The target is a WGR domain-containing protein from Pseudomonas.

Target sequence: MSRHFCLTRRSPGVVTRIECAIHPLAGGQGLWTLLCAAGLDAAQPSAVKAQGPFHGLAEAQAVLGEIIDNLRGQGYRNVDEPSIWCLHMQAELRRQNAGRGHPAGDFRWVP

Starting binder sequence: PKEYTEEEIAKEVMKEFSDLSDEYMKEKYGVTKEELEELLREELKEFRKRTGKKMGKRFLNEVIEGIKAYFSISPRTTKEEVRESIRRILEQLR

The two are predicted to dock like this:
């Protein structure tokens, strides 16, 4: 199953866009997050949201699949274009990862 | 061409949520219909004051569709997150 989707819905004079992706969370605990961005079909989304954490890839994929099915029921269709909001979703992933994956002790260098 | 008031735009947006109960709205989205309508009025009023934007039919449709797209991805949101999303939608429509 793909881990990233770009979808648009066309209404008279308006196009809306949703991008969804799943990513592992930092910290090595087998946790995953689902990121969704939505907005008008423009250079920036109006919102980016995270769902989770999910325990394993399969759980995240199941939730993503439900979201995609619901969006298609609303009239969204997949587009073959590259992501235009990848950087915005990466920024949200960094926020979700804040404090994860860092040990409680020091990073040390030794001569 | 018709211009819409903040109240008229908010009411048109709320038609998209007319089939949902307030209990469902609050549980799923974190706001009641009344709260969402109030947020829309407040942000539209501030947007008009700040920008002088003509709020015609195209603007109305873009607001409706932007709000629908936001709620398509926004389980368990908060009132303040909803306000921020409305603000961002409007700024894209300057």
């Amino acid at each position: 199953m793909s881990r990233h989707f770009c979808l648009t819905r066309r209404s008279p004079g308006v196009v809306t866009r949703i991008e969804c992706a799943i990513h592992p969370l930092a910290g090595g605990q087998g946790l995953w997050t689902l990121l969704c961005a939505a907005g008008l079909d423009a250079a920036q989304p109006s919102a980016v949201k995270a769902q989770g954490p999910f325990h394993g890839l399969a759980e995240a994929q199941a939730v993503l699949g439900e979201i995609i099915d619901n969006l298609r029921g609303q009239g969204y269709r997949n587009v073959d274009e590259p992501s235009i909001w990848c950087l915005h979703m990466q920024a949200e992933l960094r926020r979700q990862n804040a404090g994860r994956g860092h040990p409680a002790g020091d990073f040390r260098w030794v001569p | 061409p018709k211009e819409y008031t903040e109240e008229e735009i908010a009411k048109e947006v709320m038609k998209e949520f007319s089939d949902l109960s307030d209990e469902y709205m609050k549980e799923k989205y974190g706001v009641t219909k009344e709260e969402l309508e109030e947020l829309l009025r407040e942000e539209l009023k501030e947007f008009r004051k700040r920008t002088g934007k003509k709020m015609g039919k195209r603007f109305l449709n873009e607001v409706i569709e932007g709000i629908k797209a936001y709620f398509s991805i926004s389980p368990r949101t908060t009132k303040e997150e909803v306000r921020e999303s409305i603000r961002r939608i409007l700024e894209q429509l300057r």

All structures and effects on binding described here are computed, not measured.

The first step changes R to E at binder position 88, and predicted affinity falls. In helix 5 of the binder, R88 lies against target S46, whereas the shorter, oppositely charged E hardly reaches it. Binder Q92 gains contact with S46 and a hydrogen bond to the target backbone at P45, but this apparently does not compensate. The starting design remains the reference.

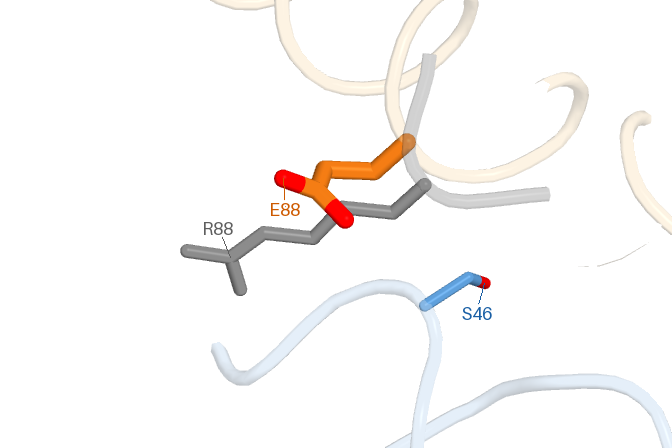
R to E at position 88 beside target S46, with the old side chain in gray, the new one in orange and target residues in blue. Dashes in these pictures mark polar contacts in a single prediction; the text goes by what most predictions agree on, which may be fewer bonds.

With E to A at position 62, in binder helix 4, predicted binding is stronger. Both side chains touch V14 on a target strand, and binder Q92 now also meets target A42. A methyl group probably suits the nonpolar valine better than a carboxylate, which is costly to shield from water without a partner. This design becomes the reference.

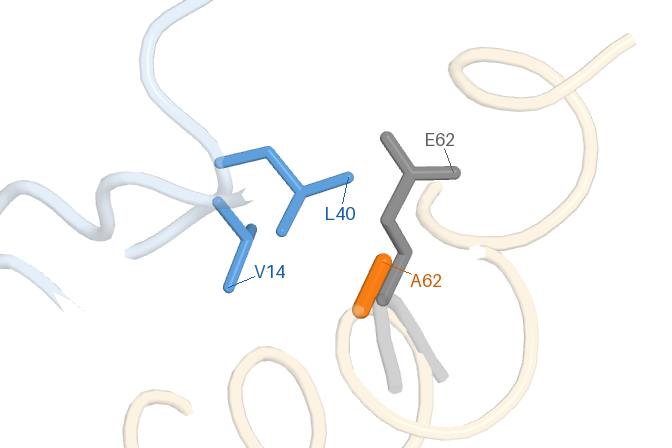
E to A at position 62, with target V14 and L40.

Next comes Y to W at position 70, also in helix 4, and the design is less likely to bind, by the model. Either ring rests on target A47. Binder N61 gains a hydrogen bond to the target backbone at P12, while binder I73 loses contact with target K49. The larger indole may nudge the helix out of its fit, and the mutation is dropped.

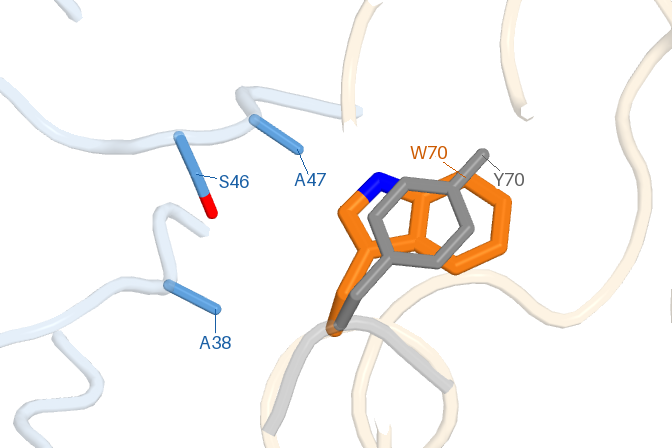
Y to W at position 70, with target A38, S46 and A47.

Predicted affinity decreases when the reference takes A to Y at position 62. Tyrosine keeps the contact with target V14, reaches L40 and forms a hydrogen bond to the backbone of G13. Over in helix 5, however, binder I89 separates from target S46, and binder Q92 from target A42. A large residue here seems to gain local contacts at the expense of the neighboring helix, so A62 stays.

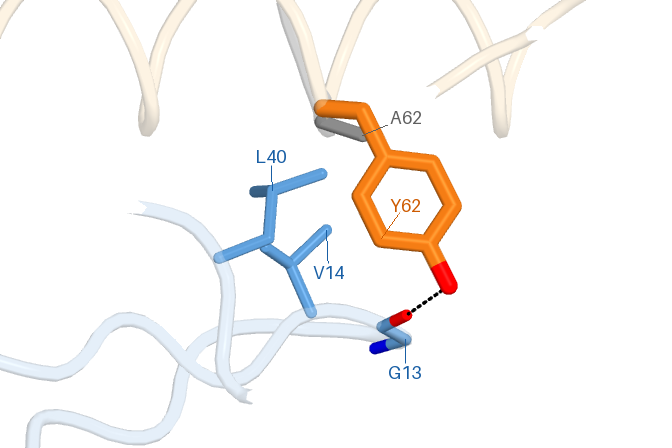
A to Y at position 62, with target G13, V14 and L40.

The mutation R to K at position 76, in a binder loop, leaves predicted affinity about the same. This residue hydrogen bonds to target K49 through its backbone, which lysine does equally well, and that may be why the side chain swap matters little. Binder Q92 loses its contact with target A42 at no evident cost. The reference keeps R76.

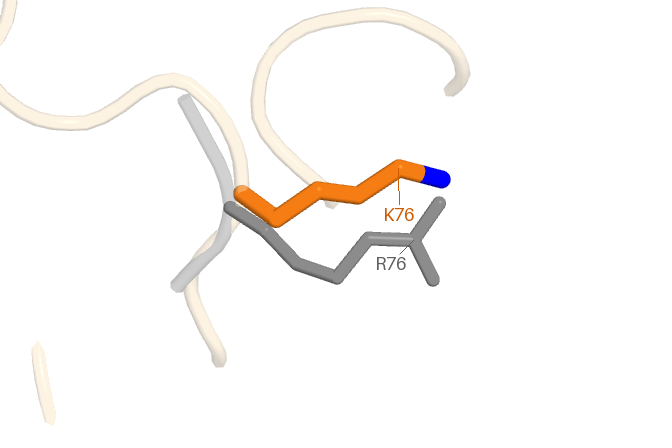
R to K at position 76, with no target residue near enough to be drawn.

Changing Q to A at position 92, near the end of helix 5, is computed to be roughly neutral. Glutamine touches A42 in a target loop, and alanine touches target L40 instead. The long polar side chain appears dispensable, but removing it brings no advantage and Q92 is retained.

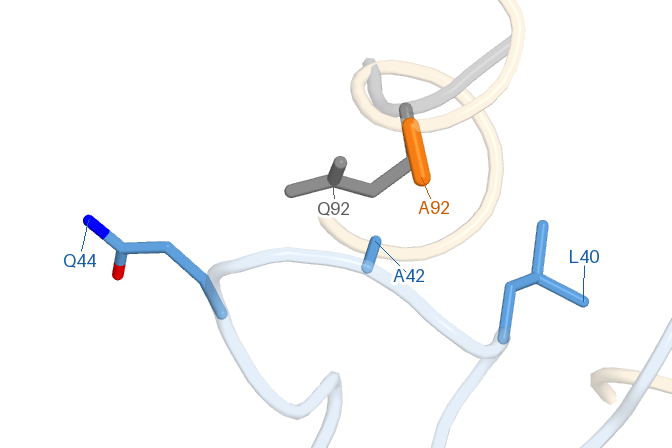
Q to A at position 92, with target L40, A42 and Q44.

For I to L at position 73, in helix 4, predicted binding is weaker. Isoleucine sits on a largely nonpolar patch of the target's strands, made of I18, C36, A37, A38, A47 and K49. Leucine keeps much of this but loses A37 and A47. The two residues have the same size and similar hydrophobicity, so the patch probably selects for shape, favoring the branch close to the backbone that isoleucine has. I73 stays.

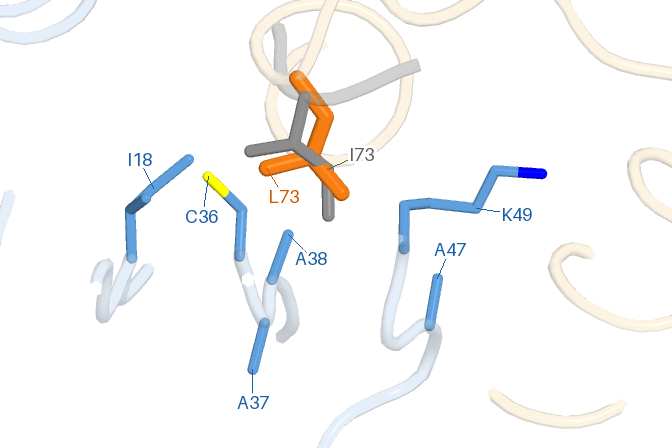
I to L at position 73, with target I18, C36, A37, A38, A47 and K49.

The next step, E to Q at position 81 in helix 5, is computed to be unfavorable. Glutamate forms a salt bridge with target K49, which glutamine reduces to a hydrogen bond. Since the shape is nearly unchanged, the negative charge is the likely source of the difference. The reference keeps E81.

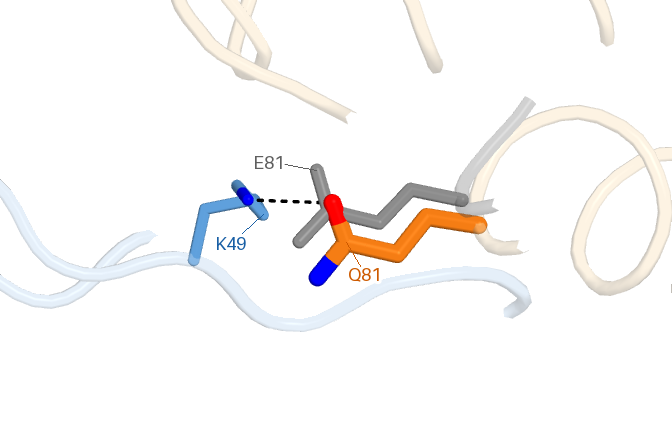
E to Q at position 81, with target K49.

With A to M at position 69, in helix 4, predicted affinity hardly moves. Alanine touches target T16, and methionine extends further to I18, A38, G39 and L40. Binder N61 and Q92 gain hydrogen bonds to the target backbone at P12 and L40, respectively, but binder I73 loses target A37 and binder I89 loses target S46. The gains and losses may cancel, and the mutation is not carried forward.

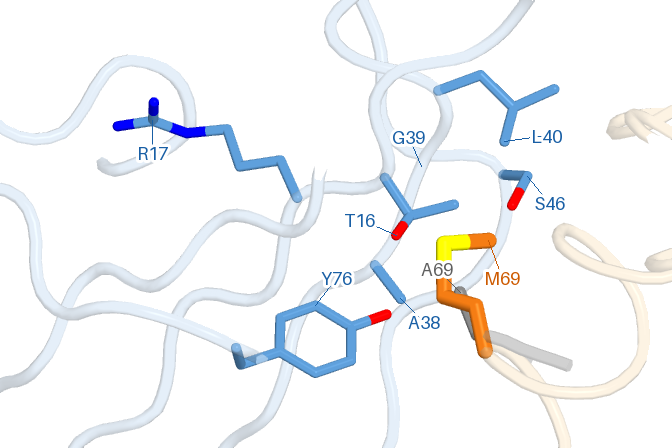
A to M at position 69, with target T16, R17, A38, G39, L40, S46 and Y76.

On changing P to G at position 75, in the loop after helix 4, predicted affinity rises. Neither residue does more than graze target Q51, and the differences lie elsewhere. Binder N61 gains a hydrogen bond to the target backbone at P12, binder A62 reaches target L40, and binder Y70 meets target K49. Meanwhile binder A69 leaves target T16, and binder I89 leaves target S46. Replacing rigid proline with flexible glycine plausibly lets helix 4 settle in a better position. The design with A62 and G75 is the new reference.

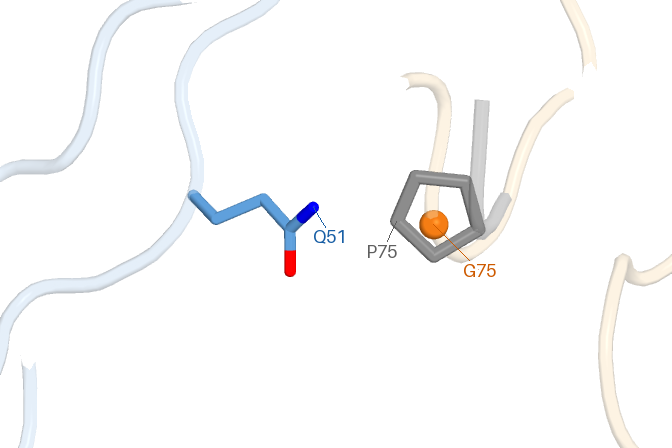
P to G at position 75, with target Q51.

On this background, Y to W at position 70 is tried again, and predicted affinity falls sharply. Tyrosine now lies against both A47 and K49 of the target, while tryptophan keeps only A47. The binder also gives up the N61 hydrogen bond to target P12 and the A62 contact with target L40, as its A69 and I89 return to target T16 and S46. The bulky ring appears to undo the arrangement that came with G75, so Y70 stays.

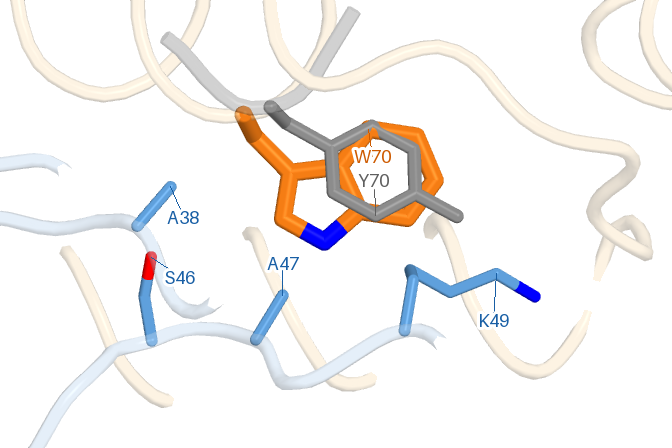
Y to W at position 70, with target A38, S46, A47 and K49.

Predicted binding is essentially unchanged by I to V at position 89, in helix 5. Isoleucine only brushes target L40 and S46, and the smaller valine brushes S46 alone. There is probably little contact to lose here, and the reference stands.

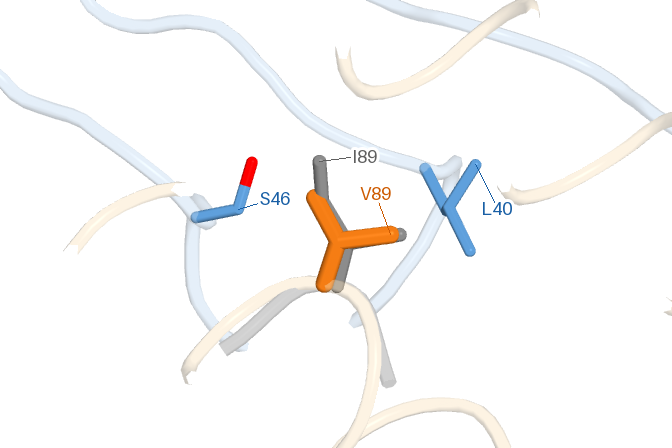
I to V at position 89, with target L40 and S46.

After S to G at position 85, in the middle of helix 5, the design is much less likely to bind, by the model. Serine makes only glancing contact with target S46 and A47, and glycine with S46, which is too small a difference to explain the result. Elsewhere binder A62 loses target L40, binder Y70 loses target K49, and binder S72 loses its hydrogen bond to target Q74, although binder A69, I73 and I89 gain contacts. Glycine tends to destabilize helices and may alter how this one supports the interface. S85 is kept.

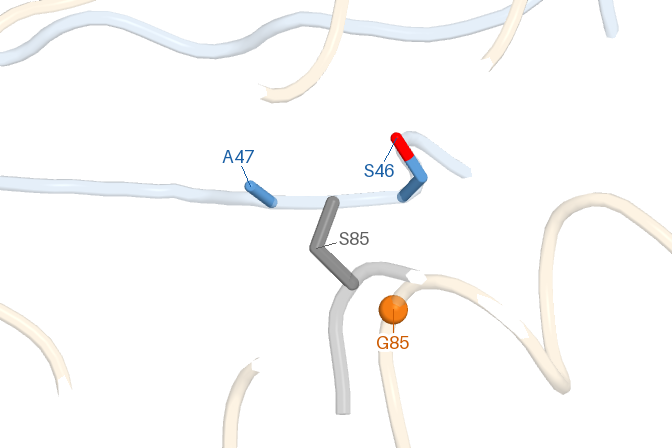
S to G at position 85, with target S46 and A47.

The mutation I to L at position 89 makes little difference to predicted affinity. Leucine turns the marginal contact with target L40 into a fuller one, with no clear benefit. Together with the valine result, this suggests that the position accepts various aliphatic shapes. I89 remains in the reference.

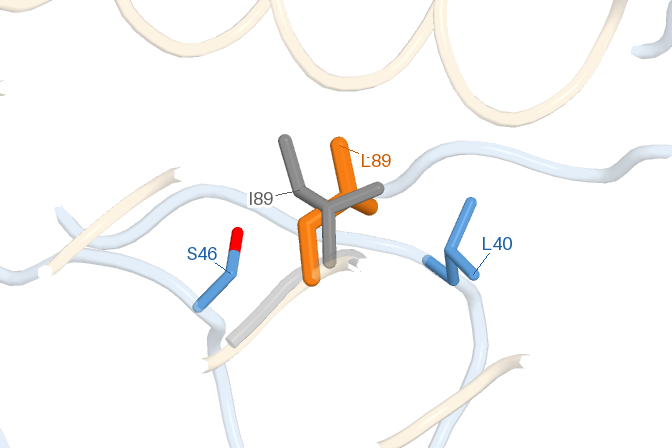
I to L at position 89, with target L40 and S46.

For Y to D at position 70, predicted affinity stays about level. Aspartate keeps the contact with target A47, adds a hydrogen bond to S46, and replaces the ring's contact with K49 by a backbone hydrogen bond. Binder A69 and I73 gain nonpolar contacts, while binder A62 leaves target L40, and the backbone hydrogen bonds from binder I73 and R76 to target Q51 and K49 disappear. An aromatic ring thus seems optional here, and the trouble with tryptophan is more likely its bulk. The reference keeps Y70.

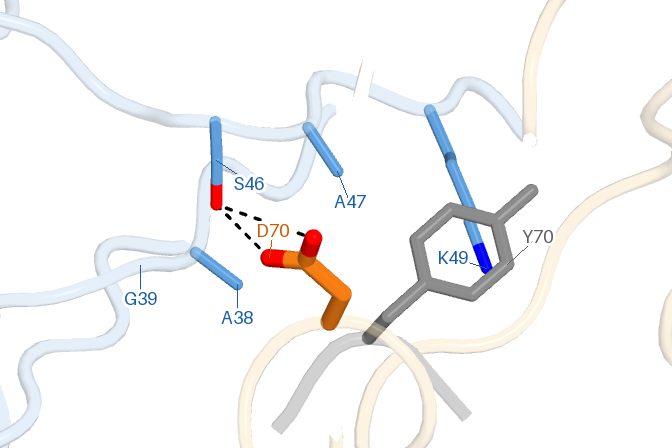
Y to D at position 70, with target A38, G39, S46, A47 and K49.

With G to K at position 66, in helix 4, predicted affinity decreases greatly. Glycine sits just within reach of target T16 and L40, whereas lysine presses against L40 and S46. Binder A62 and L93 both lose target L40, and binder R76 loses its backbone hydrogen bond to target K49. New contacts from binder Q92 to target P45 and S46 do not offset this. A long, charged side chain probably wedges the surfaces apart beside the nonpolar L40, and the mutation is discarded.

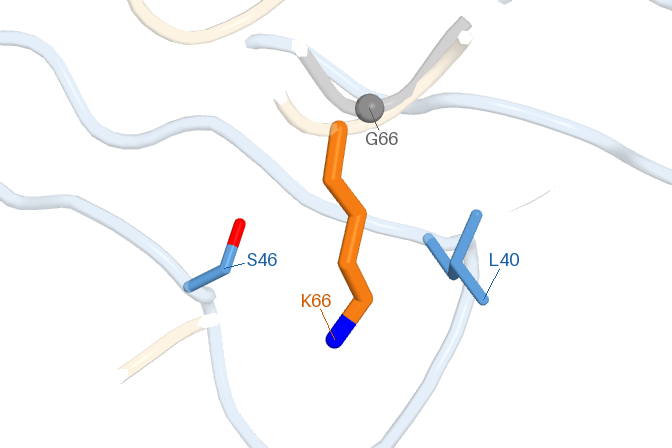
G to K at position 66, with target L40 and S46.

The best design overall carries E to A at position 62 and P to G at position 75. Its predicted binding is much stronger than that of the starting design, and its interface is modelled with confidence.

Final binder sequence: PKEYTEEEIAKEVMKEFSDLSDEYMKEKYGVTKEELEELLREELKEFRKRTGKKMGKRFLNAVIEGIKAYFSISGRTTKEEVRESIRRILEQLR

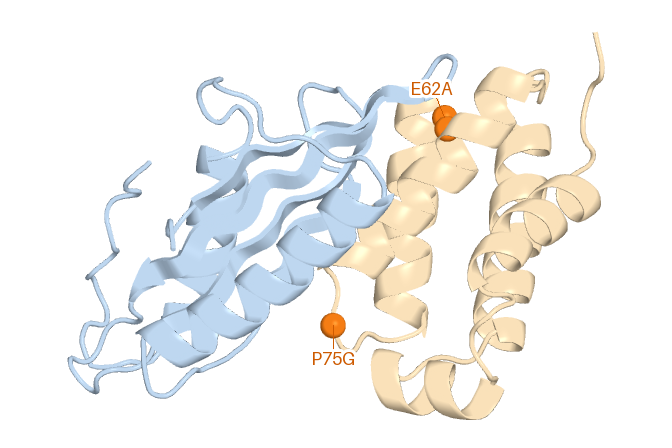
The whole final complex, with the target in pale blue, the binder in pale orange and the side chains that differ from the start as orange spheres.

Against this target, the predictions favor a binder whose helix 4 lies close to the target's strands. They prefer isoleucine at binder position 73, on the patch around target I18, C36, A37 and A38, and a negative charge at binder position 81, opposite target K49. Near target V14 and L40 they favor small residues, with alanine at binder position 62 and glycine at 66. Glycine is also preferred to proline at loop position 75, while helix 5 does better keeping S85 and R88 beside target S46. The binder's E65 salt bridge to target R9 and S72 hydrogen bond to target Q74 are present in both the starting and final models, but neither residue is tested by mutation.

Binder positions 69, 76, 89 and 92 tolerate the substitutions tried, and position 70 accepts tyrosine or aspartate. The predictions argue against added bulk at 62, 66 and 70, leucine at 73, loss of the charge at 81, glycine at 85 and glutamate at 88. Extra contacts from a larger side chain are not expected to help when they displace those the binder already makes.